# Designing a nanobody against a helical face of an AraC family regulator

The most distinctive residue of this site is a glutamate on a target helix: an acidic side chain facing a nanobody loop rich in serine and threonine. Around it lie a tyrosine, several threonines and a few lysines. The target is a bacterial AraC family transcriptional regulator, a family that typically binds DNA through helix-turn-helix motifs; the chain modelled may be only one domain of it.

Target sequence: MILLFCEIMRQYKDRQIFAGRRDIRQIMEILDYIEKNCLSITLKSTADHFGFHPNYLSSYIKKSTGQSFKELIIMQKMCQACFYLTNTEMPVYEIAEKIGYDNLGFFYKEFEKLYHMTPQTYRQLKI

Starting nanobody sequence: QVQLQESGGGLVQPGGSLRLSCAASGLTVSSSSASWYRQAPGKERELVATTSASTGIAQYADSVKGRFTISRDNAKNTVSLQMNSLKPEDTAVYYCNLLHVEDDLVYEYWGQGTQVTVSS

Computed backbone of the complex, before any changes:
């Protein structure tokens, strides 16, 4: 929850998306669920879990966060990668496998899209 | 065979400038993530600057931000580090690093280093 929510706020810097909404609890429950289950869920299975039609959930997530369901999954996986990079000596290829990437090149590309550096350089750079 | 060769190091006074260059052979710079590292005597090697193959956006260590600029020259197949407002604490051996991902494998290459000395 806290990590994924914070990353969304960092990417958009538009706190008014969430501010003043009486129904913010629903989106926060969905984000918490995604954070806890990102390796095993799909849009359909998540929609089923919350009792929504997939099209409704997709639109609701996009409207509420500015991100698609797929983008949120990727963001959570990258947050988990950063945790391993800073808190362990786990090799980068092993981190990629642990967060569900079987293509290392695709992992590097997606990581670089968010952080503008390779996972190896992220580990070396004190931010 | 991939080879990286740094050049442009030397002795310079505080406040001076140097431009380091890293020439690559056997590897295309445009498709690689490029970085400059430095190592002062008795210290661990540290990242100075990096630029992403995917985004082209550069990132810098706080200690050099605003003073150093990393760039690529794809036509010459080189990576450069423009170093301005140099300080004695910038004294180190500077290393070029290229990282290339191909066929789901990661290839990392290092140059031999070039000495930069900032002293009166």
């Amino acid at each position: 929850m806290i990590l994924l929510f914070c990353e969304i706020m960092r990417q958009y810097k538009d706190r008014q998306i969430f501010a003043g909404r009486r129904d913010i609890r629903q989106i926060m429950e969905i984000l918490d669920y995604i954070e806890k289950n990102c390796l095993s869920i799909t849009l359909k299975s998540t929609a089923d879990h919350f009792g929504f039609h997939p099209n409704y959930l997709s639109s609701y997530i996009k409207k509420s966060t500015g991100q698609s369901f797929k983008e949120l999954i990727i963001m959570q996986k990258m947050c988990q990668a950063c945790f391993y990079l800073t808190n362990t000596e786990m090799p980068v290829y092993e981190i990629a496998e642990k967060i569900g990437y079987d293509n290392l090149g695709f992992f590097y590309k997606e990581f670089e899209k968010l952080y503008h550096m390779t996972p190896q350089t992220y580990r070396q750079l004190k931010i | 065979q991939v080879q990286l060769q740094e050049s442009g190091g030397g002795l310079v006074q505080p406040g001076g400038s140097l431009r380091l260059s890293c020439a690559a052979s056997g590897l295309t710079v445009s498709s690689s993530s490029a970085s400059w590292y430095r190592q002062a005597p008795g210290k661990e090697r540290e990242l100075v600057a990096t630029t992403s193959a995917s985004t082209g956006i550069a990132q810098y260590a706080d200690s050099v931000k605003g003073r150093f600029t990393i760039s690529r020259d794809n036509a010459k197949n080189t990576v450069s580090l423009q170093m301005n407002s140099l300080k004695p604490e910038d004294t180190a051996v500077y290393y070029c690093n290229l990282l290339h991902v191909e066929d789901d494998l990661v290839y990392e290459y290092w140059g031999q280093g070039t000495q930069v000395t900032v002293s009166s």

Everything said here about structure or binding comes from computational prediction, not from measurement. Nanobody residues are numbered sequentially along the chain, not by an antibody scheme.

The glutamate is the target's Glu112. In the starting model, the binder's Ser33 (CDR1), Ser52 and Ser54 (both CDR2) hydrogen-bonded to it. CDR3 lay along the target's Leu104 and Tyr108, while framework residues Tyr37 and Leu47 covered Gln124, Thr121 and Leu125. This design was the first reference.

## L99Q

Leu99, in the binder's CDR3, rested against the target's Tyr108. The mutation replaced it with a polar side chain of similar length. The variant was superior by the score and became the reference. Gln99 hydrogen-bonded to the target's Thr118 and Thr121, and Ser54 lost its hydrogen bonds to Glu112. The likely reason for the gain is that an amide suits the threonine hydroxyls better than leucine does.

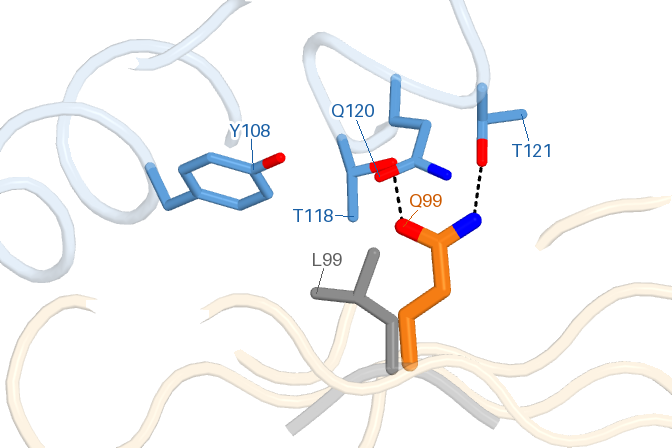
Close-up of L99Q, with the old side chain in gray, the new one in orange and target residues Tyr108, Thr118, Gln120 and Thr121 in blue. In every panel, a dashed line is a polar contact in that particular model; the discussion ignores those that don't recur across predictions.

## T50S

Thr50, in CDR2, touched the target's Met117 and Thr121. Serine keeps the hydroxyl but drops a methyl group. The variant was far less likely to bind, by the model, so the reference stayed. Ser50 had no reliably placed contacts. The lost methyl may have mattered, but the contacts cannot explain so large a drop.

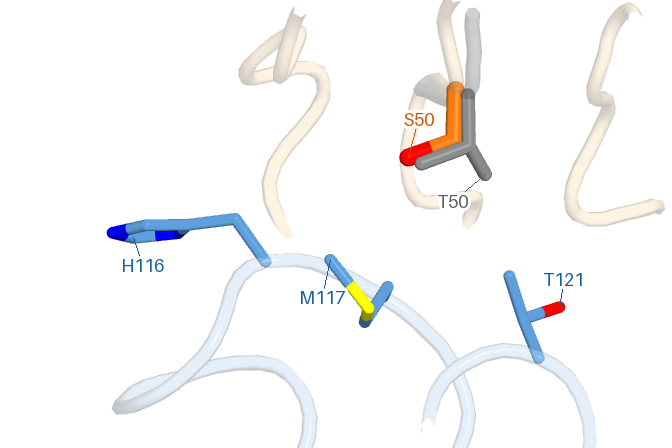
Close-up of T50S, with target residues His116, Met117 and Thr121.

## S35D and V101M

Ser35, in CDR1, made only marginal contact with the target's Thr121, while Val101, in CDR3, lay against Gly105 and Tyr108. The two mutations brought in an acid and a longer hydrophobic side chain. Together they were predicted to improve binding, and the pair was carried forward. Asp35 hydrogen-bonded to Thr121, and Met101 reached Leu104 as well as Gly105 and Tyr108. Hydrogen bonds from the binder's Tyr37 and Glu108 to the target's Gln124 and Gln120 were lost. The new polar contact and the longer side chain could each have helped; this variant does not separate them.

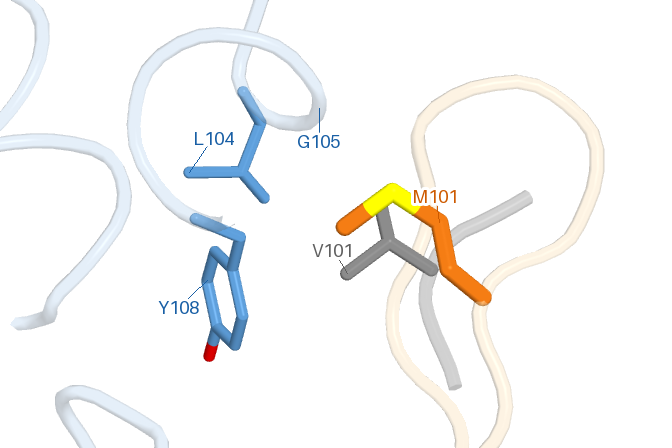
Close-up of V101M, with target residues Leu104, Gly105 and Tyr108.

## M101I

Met101 now spanned the target's Leu104, Gly105 and Tyr108. Isoleucine is also hydrophobic, but shorter and branched. Predicted binding was essentially unchanged, and the reference was kept. Ile101 held Gly105 and Tyr108 but lost Leu104, which suggests that this spot tolerates either hydrophobic shape.

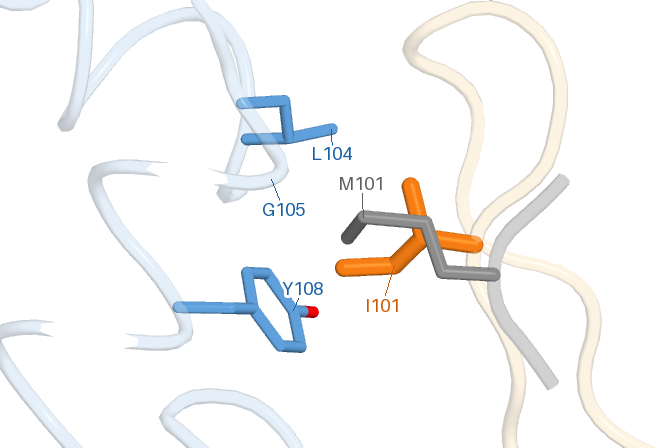
Close-up of M101I, with target residues Leu104, Gly105 and Tyr108.

## Q99L and E108Q

Gln99 hydrogen-bonded to the target's Thr118 and Thr121. Glu108, also in CDR3, sat at the edge of contact with Gln120. One mutation restored leucine at 99; the other removed the charge at 108. The pair was predicted to destabilize the complex severely, and the reference stood. Leu99 touched Tyr108 and Thr118 without hydrogen bonds, Gln108 remained marginal, and the binder's Asp104 lost its packing against Leu104. Losing the polar contacts at 99 is a plausible cause, though the mutations were not tested apart here.

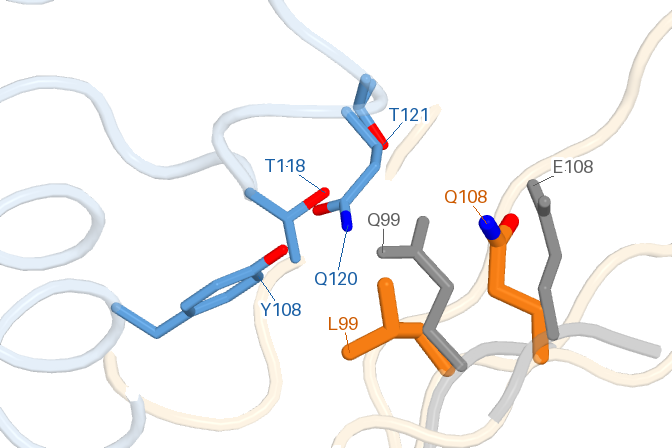
Close-up of Q99L and E108Q, with target residues Tyr108, Thr118, Gln120 and Thr121.

## S54D and D104T

Ser54 lay against the target's Glu112. Asp104, in CDR3, touched Asn103 and Leu104 and hydrogen-bonded to the backbone of Leu104 and Gly105. The mutations added a negative charge at 54 and removed one at 104. The variant was inferior by the score and was not adopted. Asp54 still packed against Glu112, while Thr104 kept only Asn103. Two acids side by side probably cost something, but the lost contacts at 104 may have contributed.

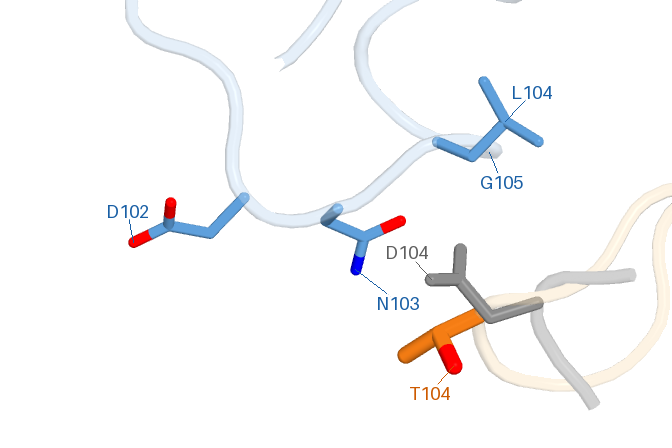
Close-up of D104T, with target residues Asp102, Asn103, Leu104 and Gly105.

## D104S and V106L

Asp104 had the same contacts as before, and its CDR3 neighbor Val106 packed on the target's Tyr108. Here 104 became a small, neutral serine and 106 a larger hydrophobic residue. The model saw no real difference in binding, and the reference remained. Ser104 lost the backbone hydrogen bonds and was left with marginal contact, while Leu106 stayed on Tyr108. The bonds from Asp104 may therefore contribute little, unless leucine at 106 compensated for their loss.

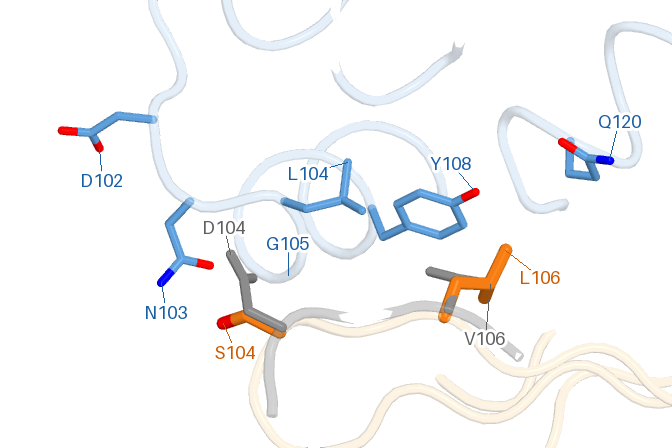
Close-up of D104S and V106L, with target residues Asp102, Asn103, Leu104, Gly105, Tyr108 and Gln120.

## S52L

Ser52, in CDR2, hydrogen-bonded to the target's Glu112. Leucine cannot do so, but offers more hydrophobic surface. The variant scored level with the reference, which was retained. Leu52 packed on Glu112, His116 and Met117, and Ser54 formed a hydrogen bond to Glu112. The added packing may have offset the lost polar contact.

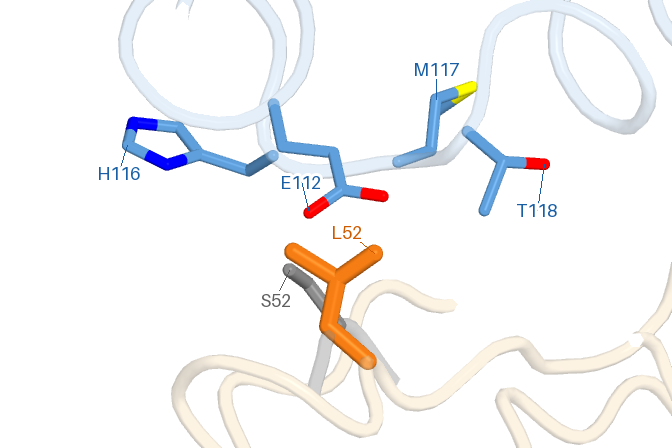
Close-up of S52L, with target residues Glu112, His116, Met117 and Thr118.

## Q99L and M101V

Gln99 still bonded to the target's Thr118 and Thr121, and Met101 still covered Leu104, Gly105 and Tyr108. Both mutations returned these CDR3 positions to their starting residues. Predicted binding was reduced, so neither was kept. Leu99 touched only Tyr108, and Val101 lost Leu104. The missing hydrogen bonds at 99 are again a reasonable suspect, with valine's share unresolved.

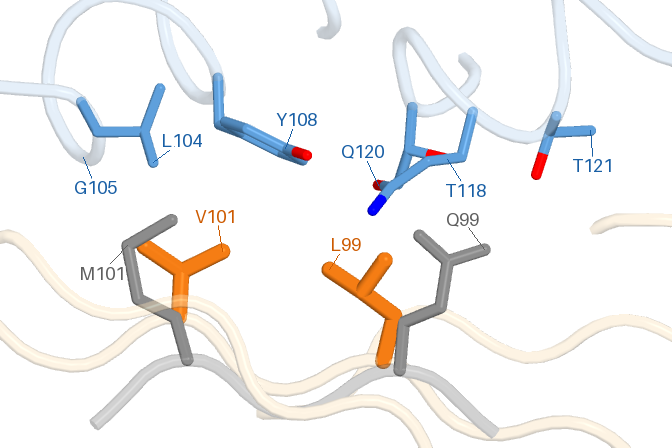
Close-up of Q99L and M101V, with target residues Leu104, Gly105, Tyr108, Thr118, Gln120 and Thr121.

## S33D and S52N

Ser33 and Ser52 both hydrogen-bonded to the target's Glu112. The mutations put an acid at 33 and a larger amide at 52. The pair was predicted to impair binding badly, and the reference did not change. Neither new side chain was placed with confidence. Repulsion between Asp33 and Glu112 is a possible cause, but no contacts were available to confirm it.

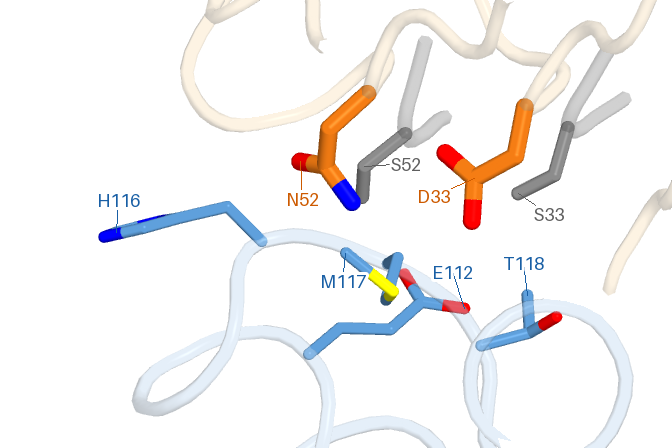
Close-up of S33D and S52N, with target residues Glu112, His116, Met117 and Thr118.

## Q99L

This variant tested leucine at 99 alone, removing the side chain that hydrogen-bonded to the target's Thr118 and Thr121. It was much less likely to bind, by the model, and the reference held. Leu99 had no dependable placement. The result fits a need for polarity near the threonines, and it shows that leucine here was harmful without any partner mutation.

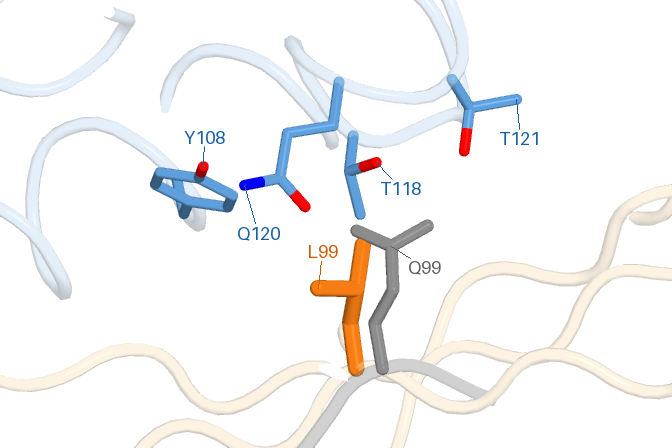
Close-up of Q99L, with target residues Tyr108, Thr118, Gln120 and Thr121.

## S52R and T55E

Ser52 hydrogen-bonded to the target's Glu112, and Thr55, also in CDR2, packed on it. The mutations introduced a positive charge at 52 and a negative one at 55. Predicted binding was sharply reduced, and the pair was dropped. Neither side chain settled into a trustworthy position. Arginine might have been expected to attract Glu112, and glutamate to repel it, but the model does not show which change did the damage.

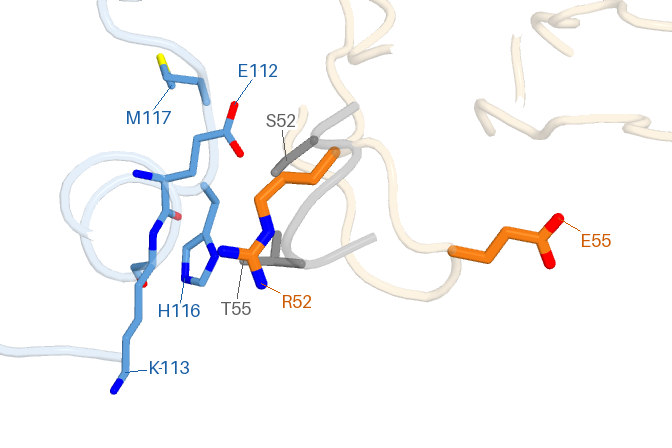
Close-up of S52R and T55E, with target residues Glu112, Lys113, His116 and Met117.

## S33T and T55G

Ser33 hydrogen-bonded to the target's Glu112, and Thr55 packed against it. Threonine adds a methyl at 33; glycine removes the whole side chain at 55. The variant was far inferior by the score, and the reference stayed. Thr33 kept its bond and also touched Thr118, but Gly55 had no lasting contact. With position 33 still well engaged, the lost side chain at 55 is the likelier problem.

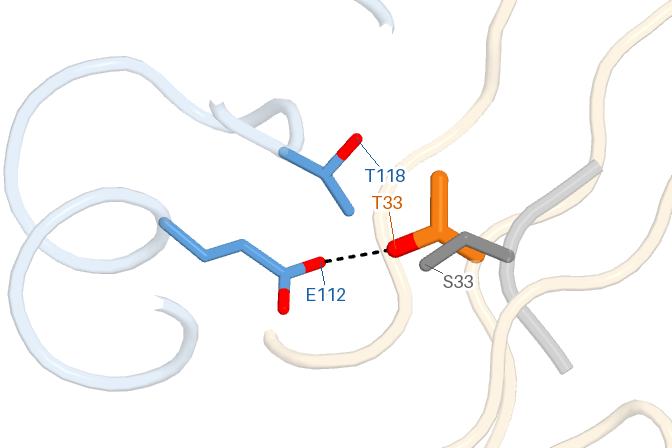
Close-up of S33T, with target residues Glu112 and Thr118.

## S33D

Here the acid at 33 was tested alone, replacing the serine that hydrogen-bonded to the target's Glu112. It was predicted to destabilize the complex, and the reference was unchanged. Asp33 touched Thr118 but sat close to Glu112 with the same charge, and Ser54 lost its packing there. Charge repulsion is the simplest explanation.

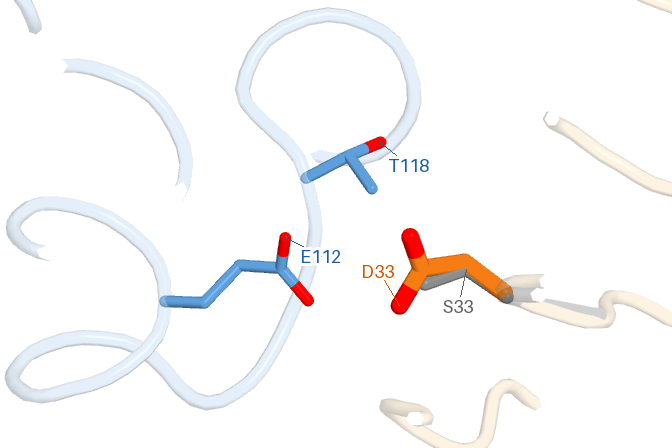
Close-up of S33D, with target residues Glu112 and Thr118.

## S54T and Y107P

Ser54 packed on the target's Glu112, while Tyr107, in CDR3, had no steady contact with the target. The mutations added a methyl at 54 and a rigid proline at 107. The variant was more likely to bind, by the model, and became the reference. Thr54 hydrogen-bonded to Glu112 through both backbone and side chain, and packed on Glu112 and Lys113. Gln59 bonded to the backbone of Tyr115 and His116, and Met101 shifted toward Lys109. The fuller contact at 54 may explain the gain, but a contribution from Pro107 cannot be excluded.

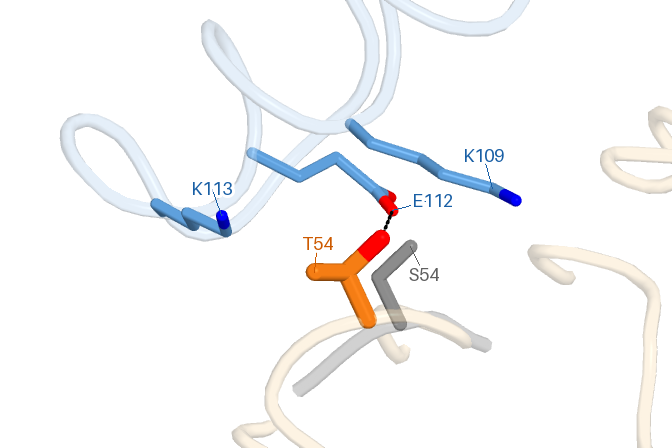
Close-up of S54T, with target residues Lys109, Glu112 and Lys113.

## S33T

In the updated reference, Ser33 still hydrogen-bonded to the target's Glu112. This mutation added a methyl there, with no partner change. Predicted binding was about the same, so serine was retained. Thr33 kept the bond and gained contact with Thr118, while Gln59 exchanged its backbone hydrogen bonds for packing on His116. Those shifts may have balanced out.

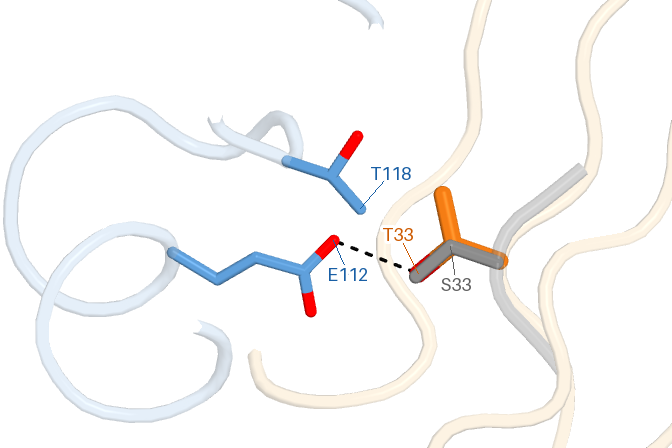
Close-up of S33T, with target residues Glu112 and Thr118.

## The final design

The best design overall was the S54T and Y107P variant, which also carried L99Q, S35D and V101M. It was predicted to bind far better than the starting nanobody, with moderate confidence in its interface.

Final nanobody sequence: QVQLQESGGGLVQPGGSLRLSCAASGLTVSSSSADWYRQAPGKERELVATTSATTGIAQYADSVKGRFTISRDNAKNTVSLQMNSLKPEDTAVYYCNLQHMEDDLVPEYWGQGTQVTVSS

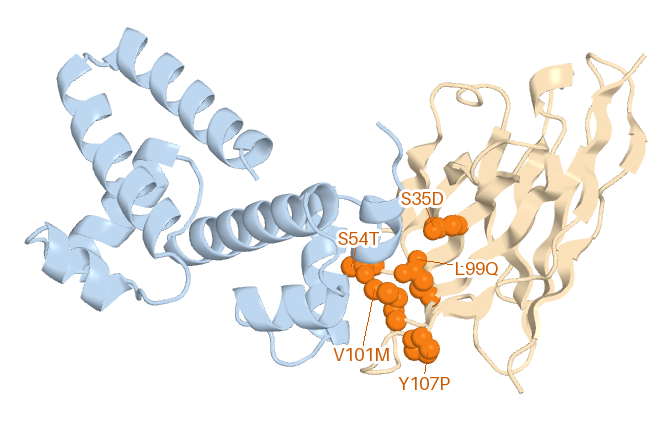
The whole final complex, with the target in pale blue, the binder in pale orange and the side chains that differ from the start as orange spheres.

## What this target wants from a binder

The predictions favor small, neutral, hydroxyl-bearing side chains around the target's Glu112. At binder position 33, serine and threonine served equally well, while aspartate was harmful by itself. Threonine at 54 came with an improvement and aspartate with a loss, though each had a partner mutation. Position 52 tolerated leucine, so its hydrogen bond is not essential; asparagine and arginine failed only in pairs and remain unresolved. Thr55 is best left alone, since both variants that changed it did far worse, again in pairs.

Near the target's Thr118 and Thr121, the clearest preference is for glutamine at 99: every return to leucine hurt, including the one made alone. Threonine at 50 should stay, as even serine was costly. Aspartate at 35 is a reasonable choice, supported by its contact with Thr121 but never tested separately.

Against the target's Tyr108, CDR3 needs hydrophobic side chains at 101 and 106, with some freedom of shape: methionine and isoleucine were equivalent at 101. Asp104 appears replaceable, at least by serine alongside leucine at 106. In the final model, the binder's Glu102 and Glu44 formed salt bridges with the target's Lys109 and Lys126, so acids look better placed near those lysines than beside Glu112.